Redesigning an antibody Fv against an Epibacterium H-type lectin domain

The surface covered by this antibody was a stretch of strands and adjoining loops on an H-type lectin domain-containing protein from an unclassified Epibacterium. It was rich in charge, with arginines lying among acidic side chains and a few hydrophobic ones. All structures and binding effects described here were computed predictions, and none was measured.

Target sequence: MRTTRLRNPRTSIVQGDVEVFSEFDSGGTMWTGEGERERRLHLRFDEAFAAPPAIHLTASLMDMDHAAAYRAELVAEEISAEGFDVVFRTWSDSRVARVRAAWMAIGDMPFEDDWDVE

Starting Fv: VH: EVKLVESGGGLVKPGGSLKLSCAASGFTFSKYFMSWVRQSPEKRLEWVAEVNPKGNRKYYPDTVTGRFTISRDNAKNILYLEMSSLRSEDTAMYYCTRDNGLDVPSGGFAYWGQGTLVTVSA VL: DILLTQSPASLSASVGETVTITCRASENKSDNIAWYQQKQGKSPQLLVYNADLLAEGVPSRFSGSGSDTQFSLKINTLQPEDFGTYYCQHYYKNPWTFGGGTKLEIK

Modelled complex:
């Protein structure tokens, strides 16, 4: 996890990359199955935001069978000040070997100088 | 090389107190969530405490809440577990573990110490 | 609290066999599931994380699978060093919990 503090001392950008699944070698249902399929990972922030942050999520790796249609939905769910879920969905006859997601969270965090009370 | 070394276990009577330590090396200690996991004589594993990298968020199961306190010293790379009001069911091997946040490839408890034994007996 | 039920509680198998151990969660939508191996007298060792990803150095004969509330650890072509106790664990929401373990013994 990497945190970039902006000139506004309360606003932070937190970013990382996660492997959502890898099912080619295991023969998992993302690779071998069909129909509605979902993989979900909960990710925790090292430091909590003051309120639920904005999340931007993108695939950094999408390894899919070229012989089937490319059907992929990658979304953030259950967004809280402490973390969120990375959710990948596919359906029909799509075959997905592995997915890695890059994520970015933007929001206010307690600034370390916030304890500056008199 | 990641290394976790527990100490401070021993024999204690019910109602007593004990403080465990875990010396960490081979990684940037202040970047990681740390936990204590215990294993009973019946070989059941139970997570008993977690602390975030900064040390300001602490989590416990109901079985130990109010009796155990996790803390960390990021300057010395030491994780602590203060145990009070000890009961016979707290008898276990206590492991220091590095648990992982969002972007560490090996989620779960990738690194465990060798453990320190706590025996609570009359 | 999320309760994990492992089955079987114990299993006897011969070298070269393939075995499957299961872990059912009382409630869960996430793939924040790990599997551990513990050999006699040793600390647990991570085998699988996030349901299906192998930890570094783990032989490819191990594989994890599953989603939602049903997860499995499969061990292909058992080797002598694979006998021991296996635990599943979730780390989606606190409190984190472990399964009761599956003892894998040589037949």
């Amino acid at each position: 996890m990497r945190t970039t503090r902006l000139r506004n001392p309360r606003t932070s950008i937190v970013q990382g990359d996660v492997e959502v699944f890898s099912e080619f070698d295991s023969g998992g249902t993302m690779w071998t199955g069909e129909g509605e399929r979902e993989r979900r990972l909960h990710l925790r922030f090292d430091e909590a935001f003051a309120a639920p942050p904005a999340i931007h999520l993108t695939a950094s790796l999408m390894d899919m069978d070229h012989a089937a249609a490319y059907r992929a939905e990658l979304v953030a769910e259950e967004i809280s000040a402490e973390g969120f879920d990375v959710v990948f969905r596919t359906w029909s006859d799509s075959r997905v070997a592995r997915v890695r997601a890059a994520w970015m969270a933007i929001g206010d965090m307690p600034f370390e100088d916030d304890w500056d009370v008199e | 090389e990641v290394k976790l070394v527990e100490s401070g276990g021993g024999l204690v009577k019910p109602g007593g107190s004990l403080k465990l330590s875990c010396a960490a090396s081979g990684f940037t200690f202040s970047k990681y969530f740390m936990s204590w996991v215990r294993q009973s004589p019946e070989k059941r594993l139970e997570w008993v405490a977690e602390v975030n990298p900064k040390g300001n968020r602490k989590y416990y199961p109901d079985t130990v809440t109010g009796r155990f306190t996790i803390s960390r010293d990021n300057a010395k790379n030491i994780l602590y577990l203060e145990m009070s009001s000890l009961r016979s069911e707290d008898t276990a091997m206590y492991y220091c573990t590095r648990d992982n946040g969002l972007d560490v490839p090996s989620g779960g408890f990738a690194y465990w110490g060798q453990g320190t034994l706590v025996t609570v007996s009359a | 609290d999320i309760l994990l039920t492992q089955s079987p509680a114990s299993l006897s198998a011969s070298v070269g066999e393939t075995v499957t151990i299961t872990c059912r969660a009382s409630e869960n939508k996430s793939d924040n599931i790990a599997w551990y191996q513990q050999k006699q007298g040793k600390s647990p060792q991570l085998l699988v994380y996030n349901a299906d990803l192998l930890a570094e150095g783990v032989p490819s004969r191990f594989s994890g699978s599953g989603s939602d509330t049903q997860f499995s650890l499969k061990i292909n072509t058992l080797q002598p060093e694979d006998f021991g106790t296996y635990y599943c664990q979730h780390y989606y929401k606190n409190p984190w919990t472990f399964g009761g373990g599956t003892k894998l013994e040589i037949k």

Numbering runs sequentially along each chain. Binder residues are labelled heavy-chain or light-chain, and all others belong to the target. At the start, the heavy chain met Arg44, Asp46 and Glu47, while the light chain lay mainly along Arg39 to His42 and Glu19 to Glu23. Each trial was built on the current lead, initially this Fv, and compared with it.

The first trial changed heavy-chain phenylalanine 33 to tryptophan, and the variant probably bound far less strongly. The phenylalanine had rested against Arg44 and Asp46, whereas the tryptophan only grazed Asp46. The pose shifted, and despite some new contacts, heavy-chain Lys54 lost its salt bridge to Glu47 and light-chain Asp31 its backbone pairing with Arg40. The larger ring apparently did not fit this arrangement, and it was dropped.

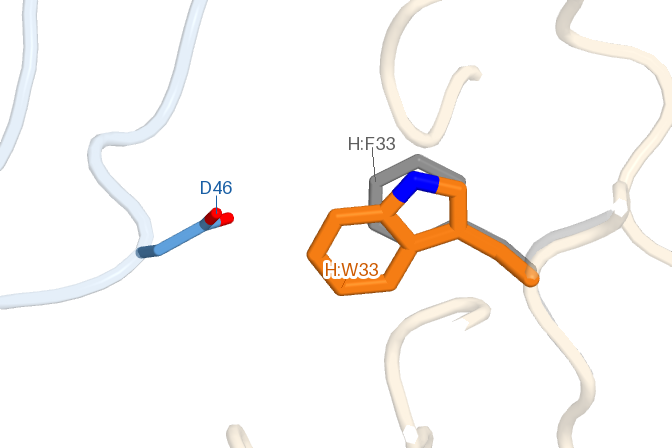
Heavy-chain phenylalanine 33 to tryptophan near Asp46, with the old binder laid onto the new pose, the old side chain gray, the new one orange and target residues blue. The close-ups each come from a single predicted structure, whose polar contacts are dashed; the text counts only contacts that most of the models share.

Carrying light-chain aspartate 52 to histidine and tyrosine 92 to glutamine, the binder formed a predicted interaction that roughly matched the current lead's. In CDR-L2, the histidine gave up contact with Phe21 and a hydrogen bond to the Ser22 backbone, but removed a negative charge beside Glu23. In CDR-L3, the glutamine barely reached His42 and lost the bond to Asp85. Relief of repulsion may have offset the losses. Neither mutation was kept.

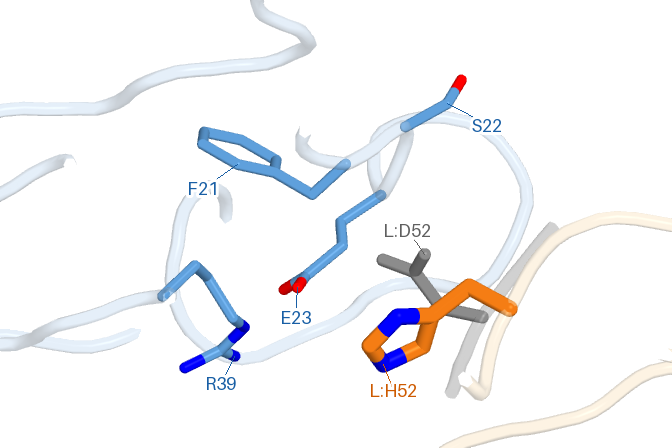
Light-chain aspartate 52 to histidine, with Phe21, Ser22, Glu23 and Arg39.

Light-chain serine 30 to threonine left the modelled hold on the target about as it was. Both small hydroxyl side chains lay against Arg40 from CDR-L1, and although light-chain Tyr92 lost its bond to Asp85, no clear penalty followed. Serine stayed.

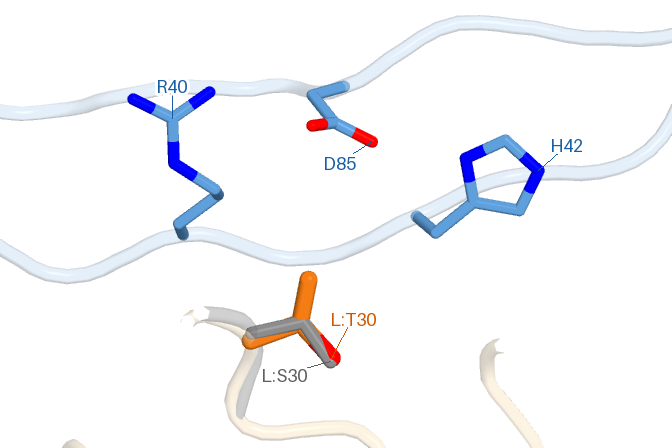
Light-chain serine 30 to threonine, with Arg40, His42 and Asp85.

For heavy-chain leucine 102 to proline with aspartate 103 to tyrosine, the prediction was essentially unchanged binding. These CDR-H3 positions had little to lose: the aspartate had only brushed Gly16 and Asp17, and neither the leucine nor the replacements made steady contact. The pair was set aside.

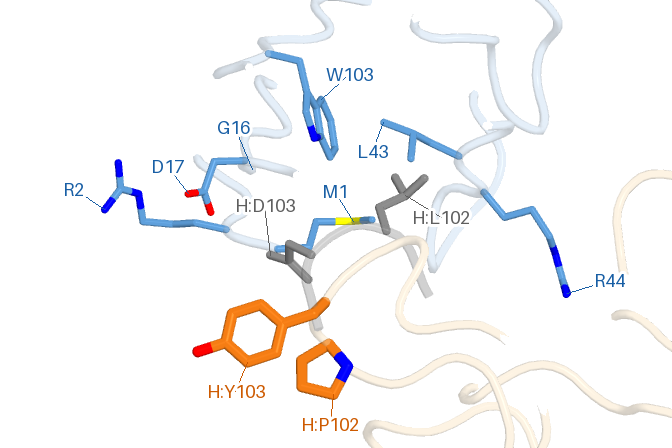
Heavy-chain leucine 102 to proline and aspartate 103 to tyrosine, with nearby residues including Gly16, Asp17 and Arg44.

The variant combining heavy-chain valine 104 to glycine and light-chain proline 95 to leucine probably bound far more strongly. Neither position, in CDR-H3 and CDR-L3 respectively, touched the target steadily before or after. Elsewhere, salt bridges appeared from heavy-chain Arg57 to Glu82 and from light-chain Asp31 and Asp52 to Arg39, while light-chain Trp96 left Arg44. Glycine adds backbone freedom and losing proline removes a constraint, so the loops may have settled differently, though neither mutation could be credited alone. This became the current lead.

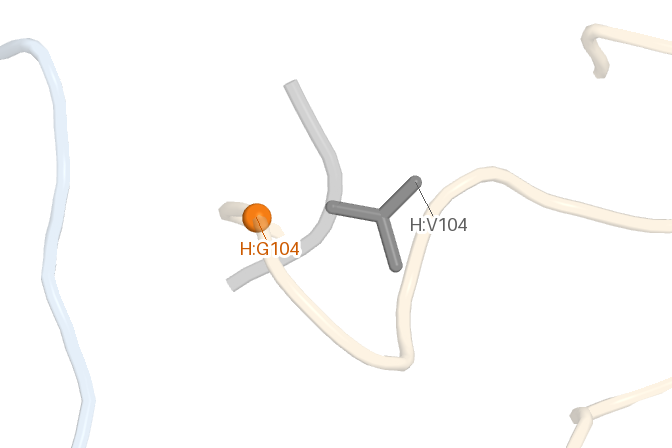
Heavy-chain valine 104 to glycine, with no target residue close enough to draw.

With heavy-chain tyrosine 59 to tryptophan and light-chain tyrosine 92 to arginine, the computed interaction was far weaker than the current lead's. The heavy-chain tyrosine had skimmed Glu82, and the light-chain one had leaned on His42 and bonded to Asp85. The variant could not be placed reliably on the target, so no new contacts could explain the result. Both tyrosines were retained.

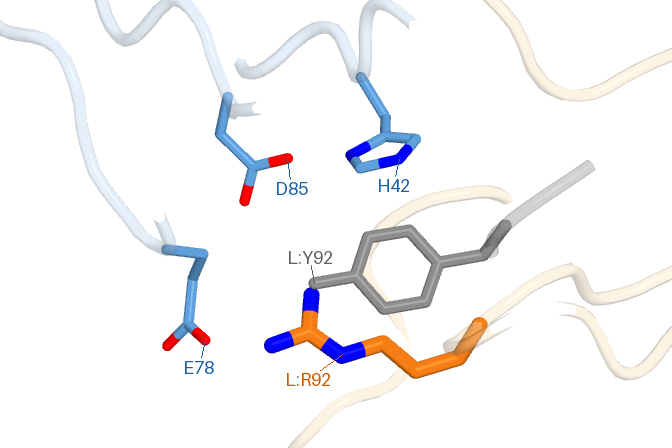
Light-chain tyrosine 92 to arginine, with His42, Glu78 and Asp85.

Heavy-chain proline 53 to valine left the predicted grip much the same. Valine sat against Asp46 as proline had, suggesting that either compact nonpolar residue served at this CDR-H2 position. Proline remained.

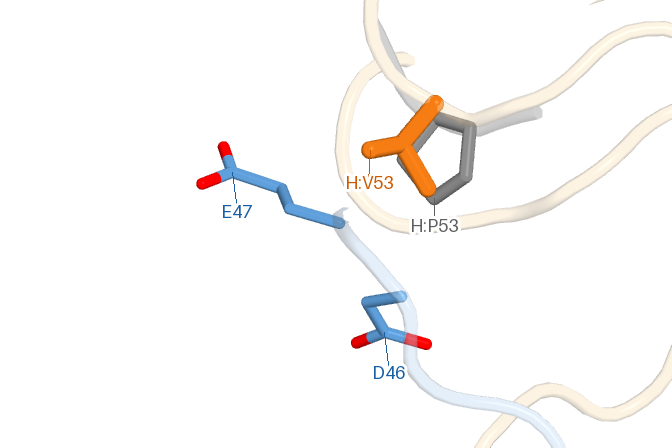
Heavy-chain proline 53 to valine, with Asp46 and Glu47.

For light-chain asparagine 50 to glutamate, binding was predicted to weaken. Both residues contacted Leu41, but a backbone hydrogen bond involving Arg39 disappeared. That loss, and perhaps the cost of placing a charge against a leucine, could account for the decline. The mutation was rejected.

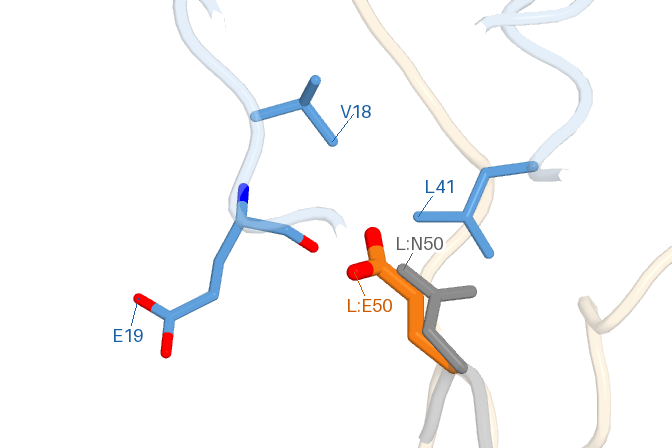
Light-chain asparagine 50 to glutamate, with Val18, Glu19 and Leu41.

The light-chain leucine 53 to asparagine variant probably bound about as strongly as the current lead. The leucine had covered Glu19, Phe21 and Ser22, while the asparagine made only glancing contact with Glu19. The contacts did not explain why this cost so little. Leucine was kept.

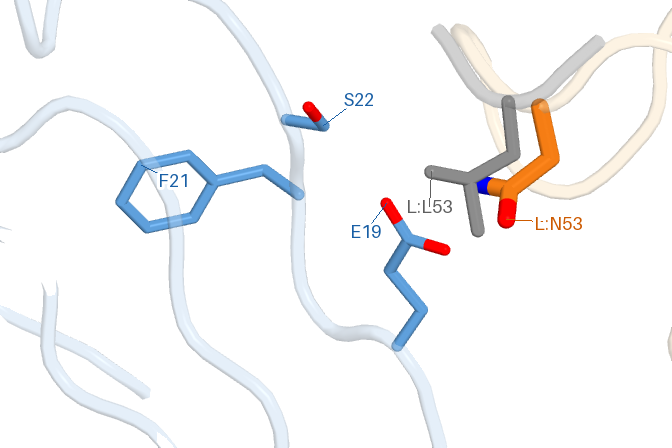
Light-chain leucine 53 to asparagine, with Glu19, Phe21 and Ser22.

Carrying light-chain lysine 29 to threonine, the binder formed a far weaker modelled interaction. The lysine had scarcely touched Arg40 and the threonine made no steady contact, yet the pose moved. Light-chain Asp31 lost its bonds to the Arg40 backbone and heavy-chain Phe33 left Asp46, with new contacts elsewhere failing to compensate. A branched residue here may have disturbed the shape of CDR-L1. It was discarded.

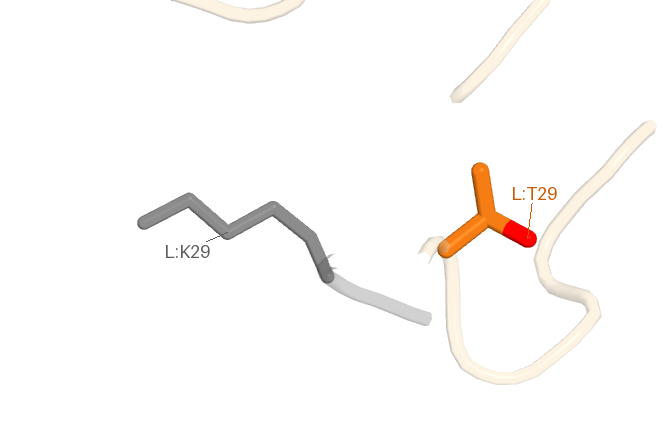
Light-chain lysine 29 to threonine, with the old binder laid onto the new pose and no target residue close enough to draw.

Light-chain aspartate 52 to asparagine left the predicted hold tighter, and the variant became the current lead. The amide preserved contact with Phe21 and the bond to the Ser22 backbone, while replacing a like-charge encounter with a hydrogen bond to Glu23. The salt bridges from light-chain positions 31 and 52 to Arg39 went, but light-chain Ser67, in the framework, now bonded to that arginine. Unlike the earlier histidine, asparagine shed the charge while keeping the backbone bond, which plausibly explained its advantage.

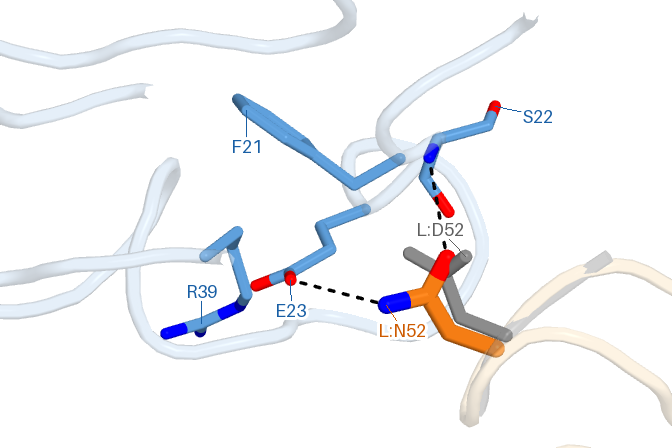
Light-chain aspartate 52 to asparagine, with Phe21, Ser22, Glu23 and Arg39.

For heavy-chain aspartate 103 to glutamate, computed binding was about unchanged. A marginal contact with Asp17 vanished, and heavy-chain Lys54 came against Glu47. The longer acid found no steady partner and was not adopted.

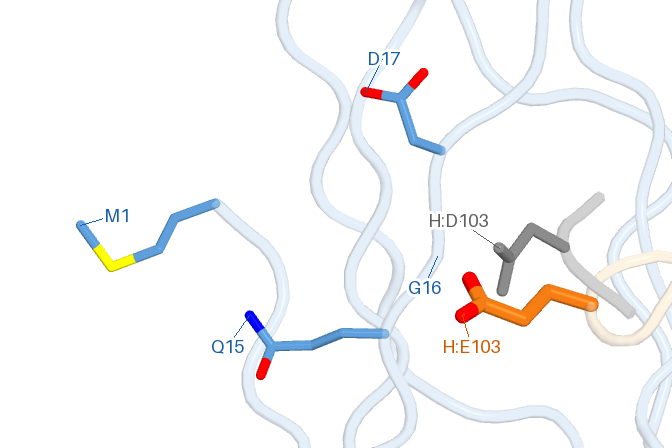
Heavy-chain aspartate 103 to glutamate, with Met1, Gln15, Gly16 and Asp17.

The variant with light-chain asparagine 32 to valine and asparagine 52 to glutamine probably bound far less strongly. Glutamine retained the bonds to Ser22 and Glu23. Valine still met Leu41 but lost His42, including a backbone hydrogen bond that its nonpolar side chain could not make, and light-chain Ser30 left Arg40. That made valine the likelier cause, although it was never tested alone. Both asparagines stayed.

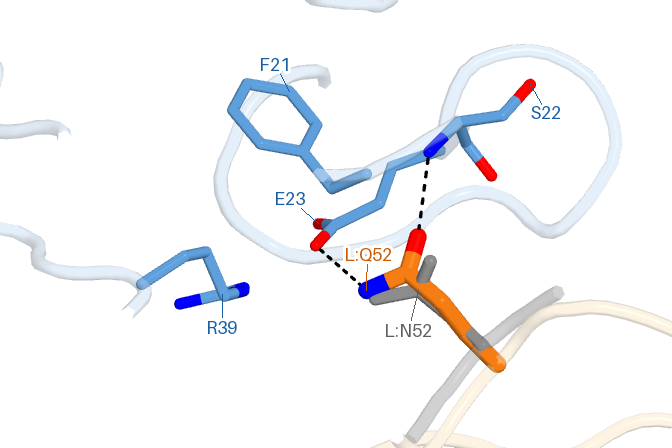
Light-chain asparagine 52 to glutamine, with Phe21, Ser22, Glu23 and Arg39.

Carrying heavy-chain phenylalanine 33 to tryptophan, the binder formed a stronger predicted interaction than the current lead, and replaced it. The indole gave up Phe45 but stayed against Arg44 and Asp46, adding a hydrogen bond to Asp46 that phenylalanine could not offer. Heavy-chain Arg57 traded its Glu82 salt bridge for bonds to the Phe45 and Asp46 backbone, while light-chain Tyr92 released Asp85. This same mutation had fared badly in the first trial, so the intervening changes had presumably allowed the ring to be accommodated.

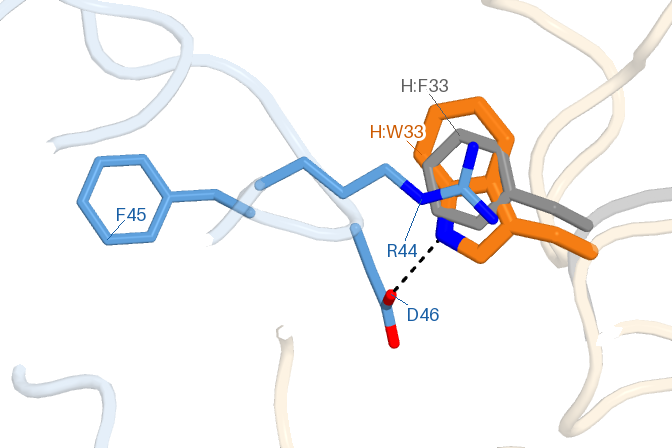
Heavy-chain phenylalanine 33 to tryptophan, with Arg44, Phe45 and Asp46.

Light-chain serine 30 to threonine, tried on this background, left the expected hold about the same. Contact with Arg40 persisted, while light-chain Lys93 lost a salt bridge to Glu78. The extra methyl again offered no evident benefit and was not kept.

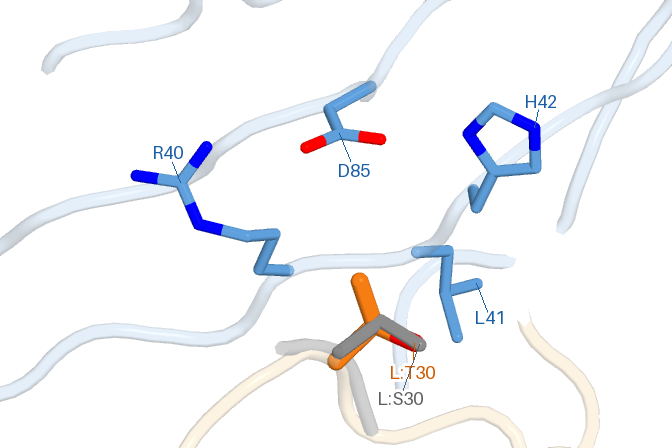
Light-chain serine 30 to threonine, with Arg40, Leu41, His42 and Asp85.

For heavy-chain leucine 102 to histidine, the prediction was little change in binding. A faint contact with Asp17 became a faint one with Asp46, and light-chain Tyr92 regained its bond to Asp85. The current lead stood.

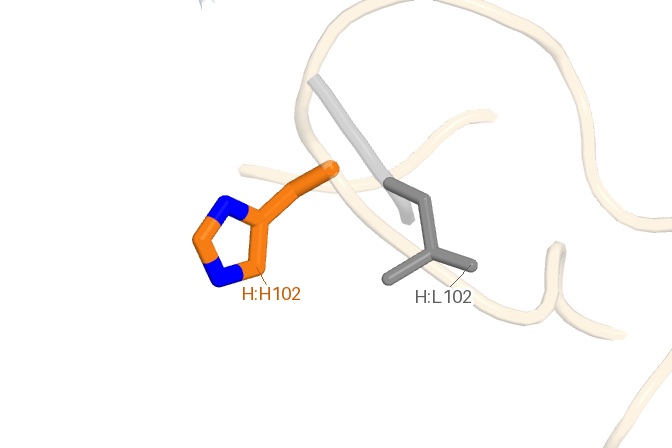
Heavy-chain leucine 102 to histidine, with the old binder laid onto the new pose and no target residue close enough to draw.

The best design overall therefore carried heavy-chain Trp33 and Gly104 with light-chain Asn52 and Leu95. It was predicted to bind far more strongly than the starting Fv, with a confidently modelled interface.

Final Fv: VH: EVKLVESGGGLVKPGGSLKLSCAASGFTFSKYWMSWVRQSPEKRLEWVAEVNPKGNRKYYPDTVTGRFTISRDNAKNILYLEMSSLRSEDTAMYYCTRDNGLDGPSGGFAYWGQGTLVTVSA VL: DILLTQSPASLSASVGETVTITCRASENKSDNIAWYQQKQGKSPQLLVYNANLLAEGVPSRFSGSGSDTQFSLKINTLQPEDFGTYYCQHYYKNLWTFGGGTKLEIK

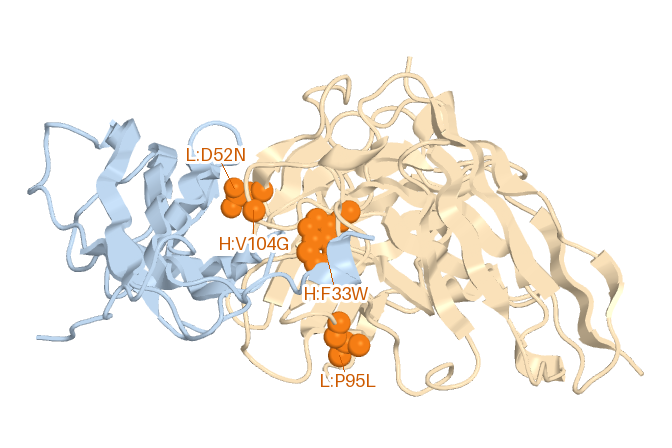
The final complex, with the target pale blue, the binder pale orange and side chains that differ from the start as orange spheres.

The predictions favored a binder that hydrogen-bonded to the target's exposed backbone while accommodating its charges. On the light chain, that meant Asp31 and Asn32 along Arg40 to His42, and neutral amides at position 50 beside Leu41 and position 52 beside Ser22 and Glu23. On the heavy chain, it meant the acids Glu50 and Asp99 facing Arg44, with Asn52 and Arg57 bonding to the backbone around Asp46. An aromatic belonged at heavy-chain position 33, with tryptophan preferred only in the later background that included heavy-chain Gly104 and light-chain Leu95 and Asn52.

Light-chain positions 30 and 53 and heavy-chain positions 53, 102 and 103 tolerated the substitutions tried. The predictions argued against acids at light-chain positions 50 and 52, threonine at light-chain 29, and probably a nonpolar residue at light-chain 32, as well as heavy-chain Trp59 combined with light-chain Arg92. Residues with little or no direct contact also deserved care, since some of the largest predicted changes came from mutating them.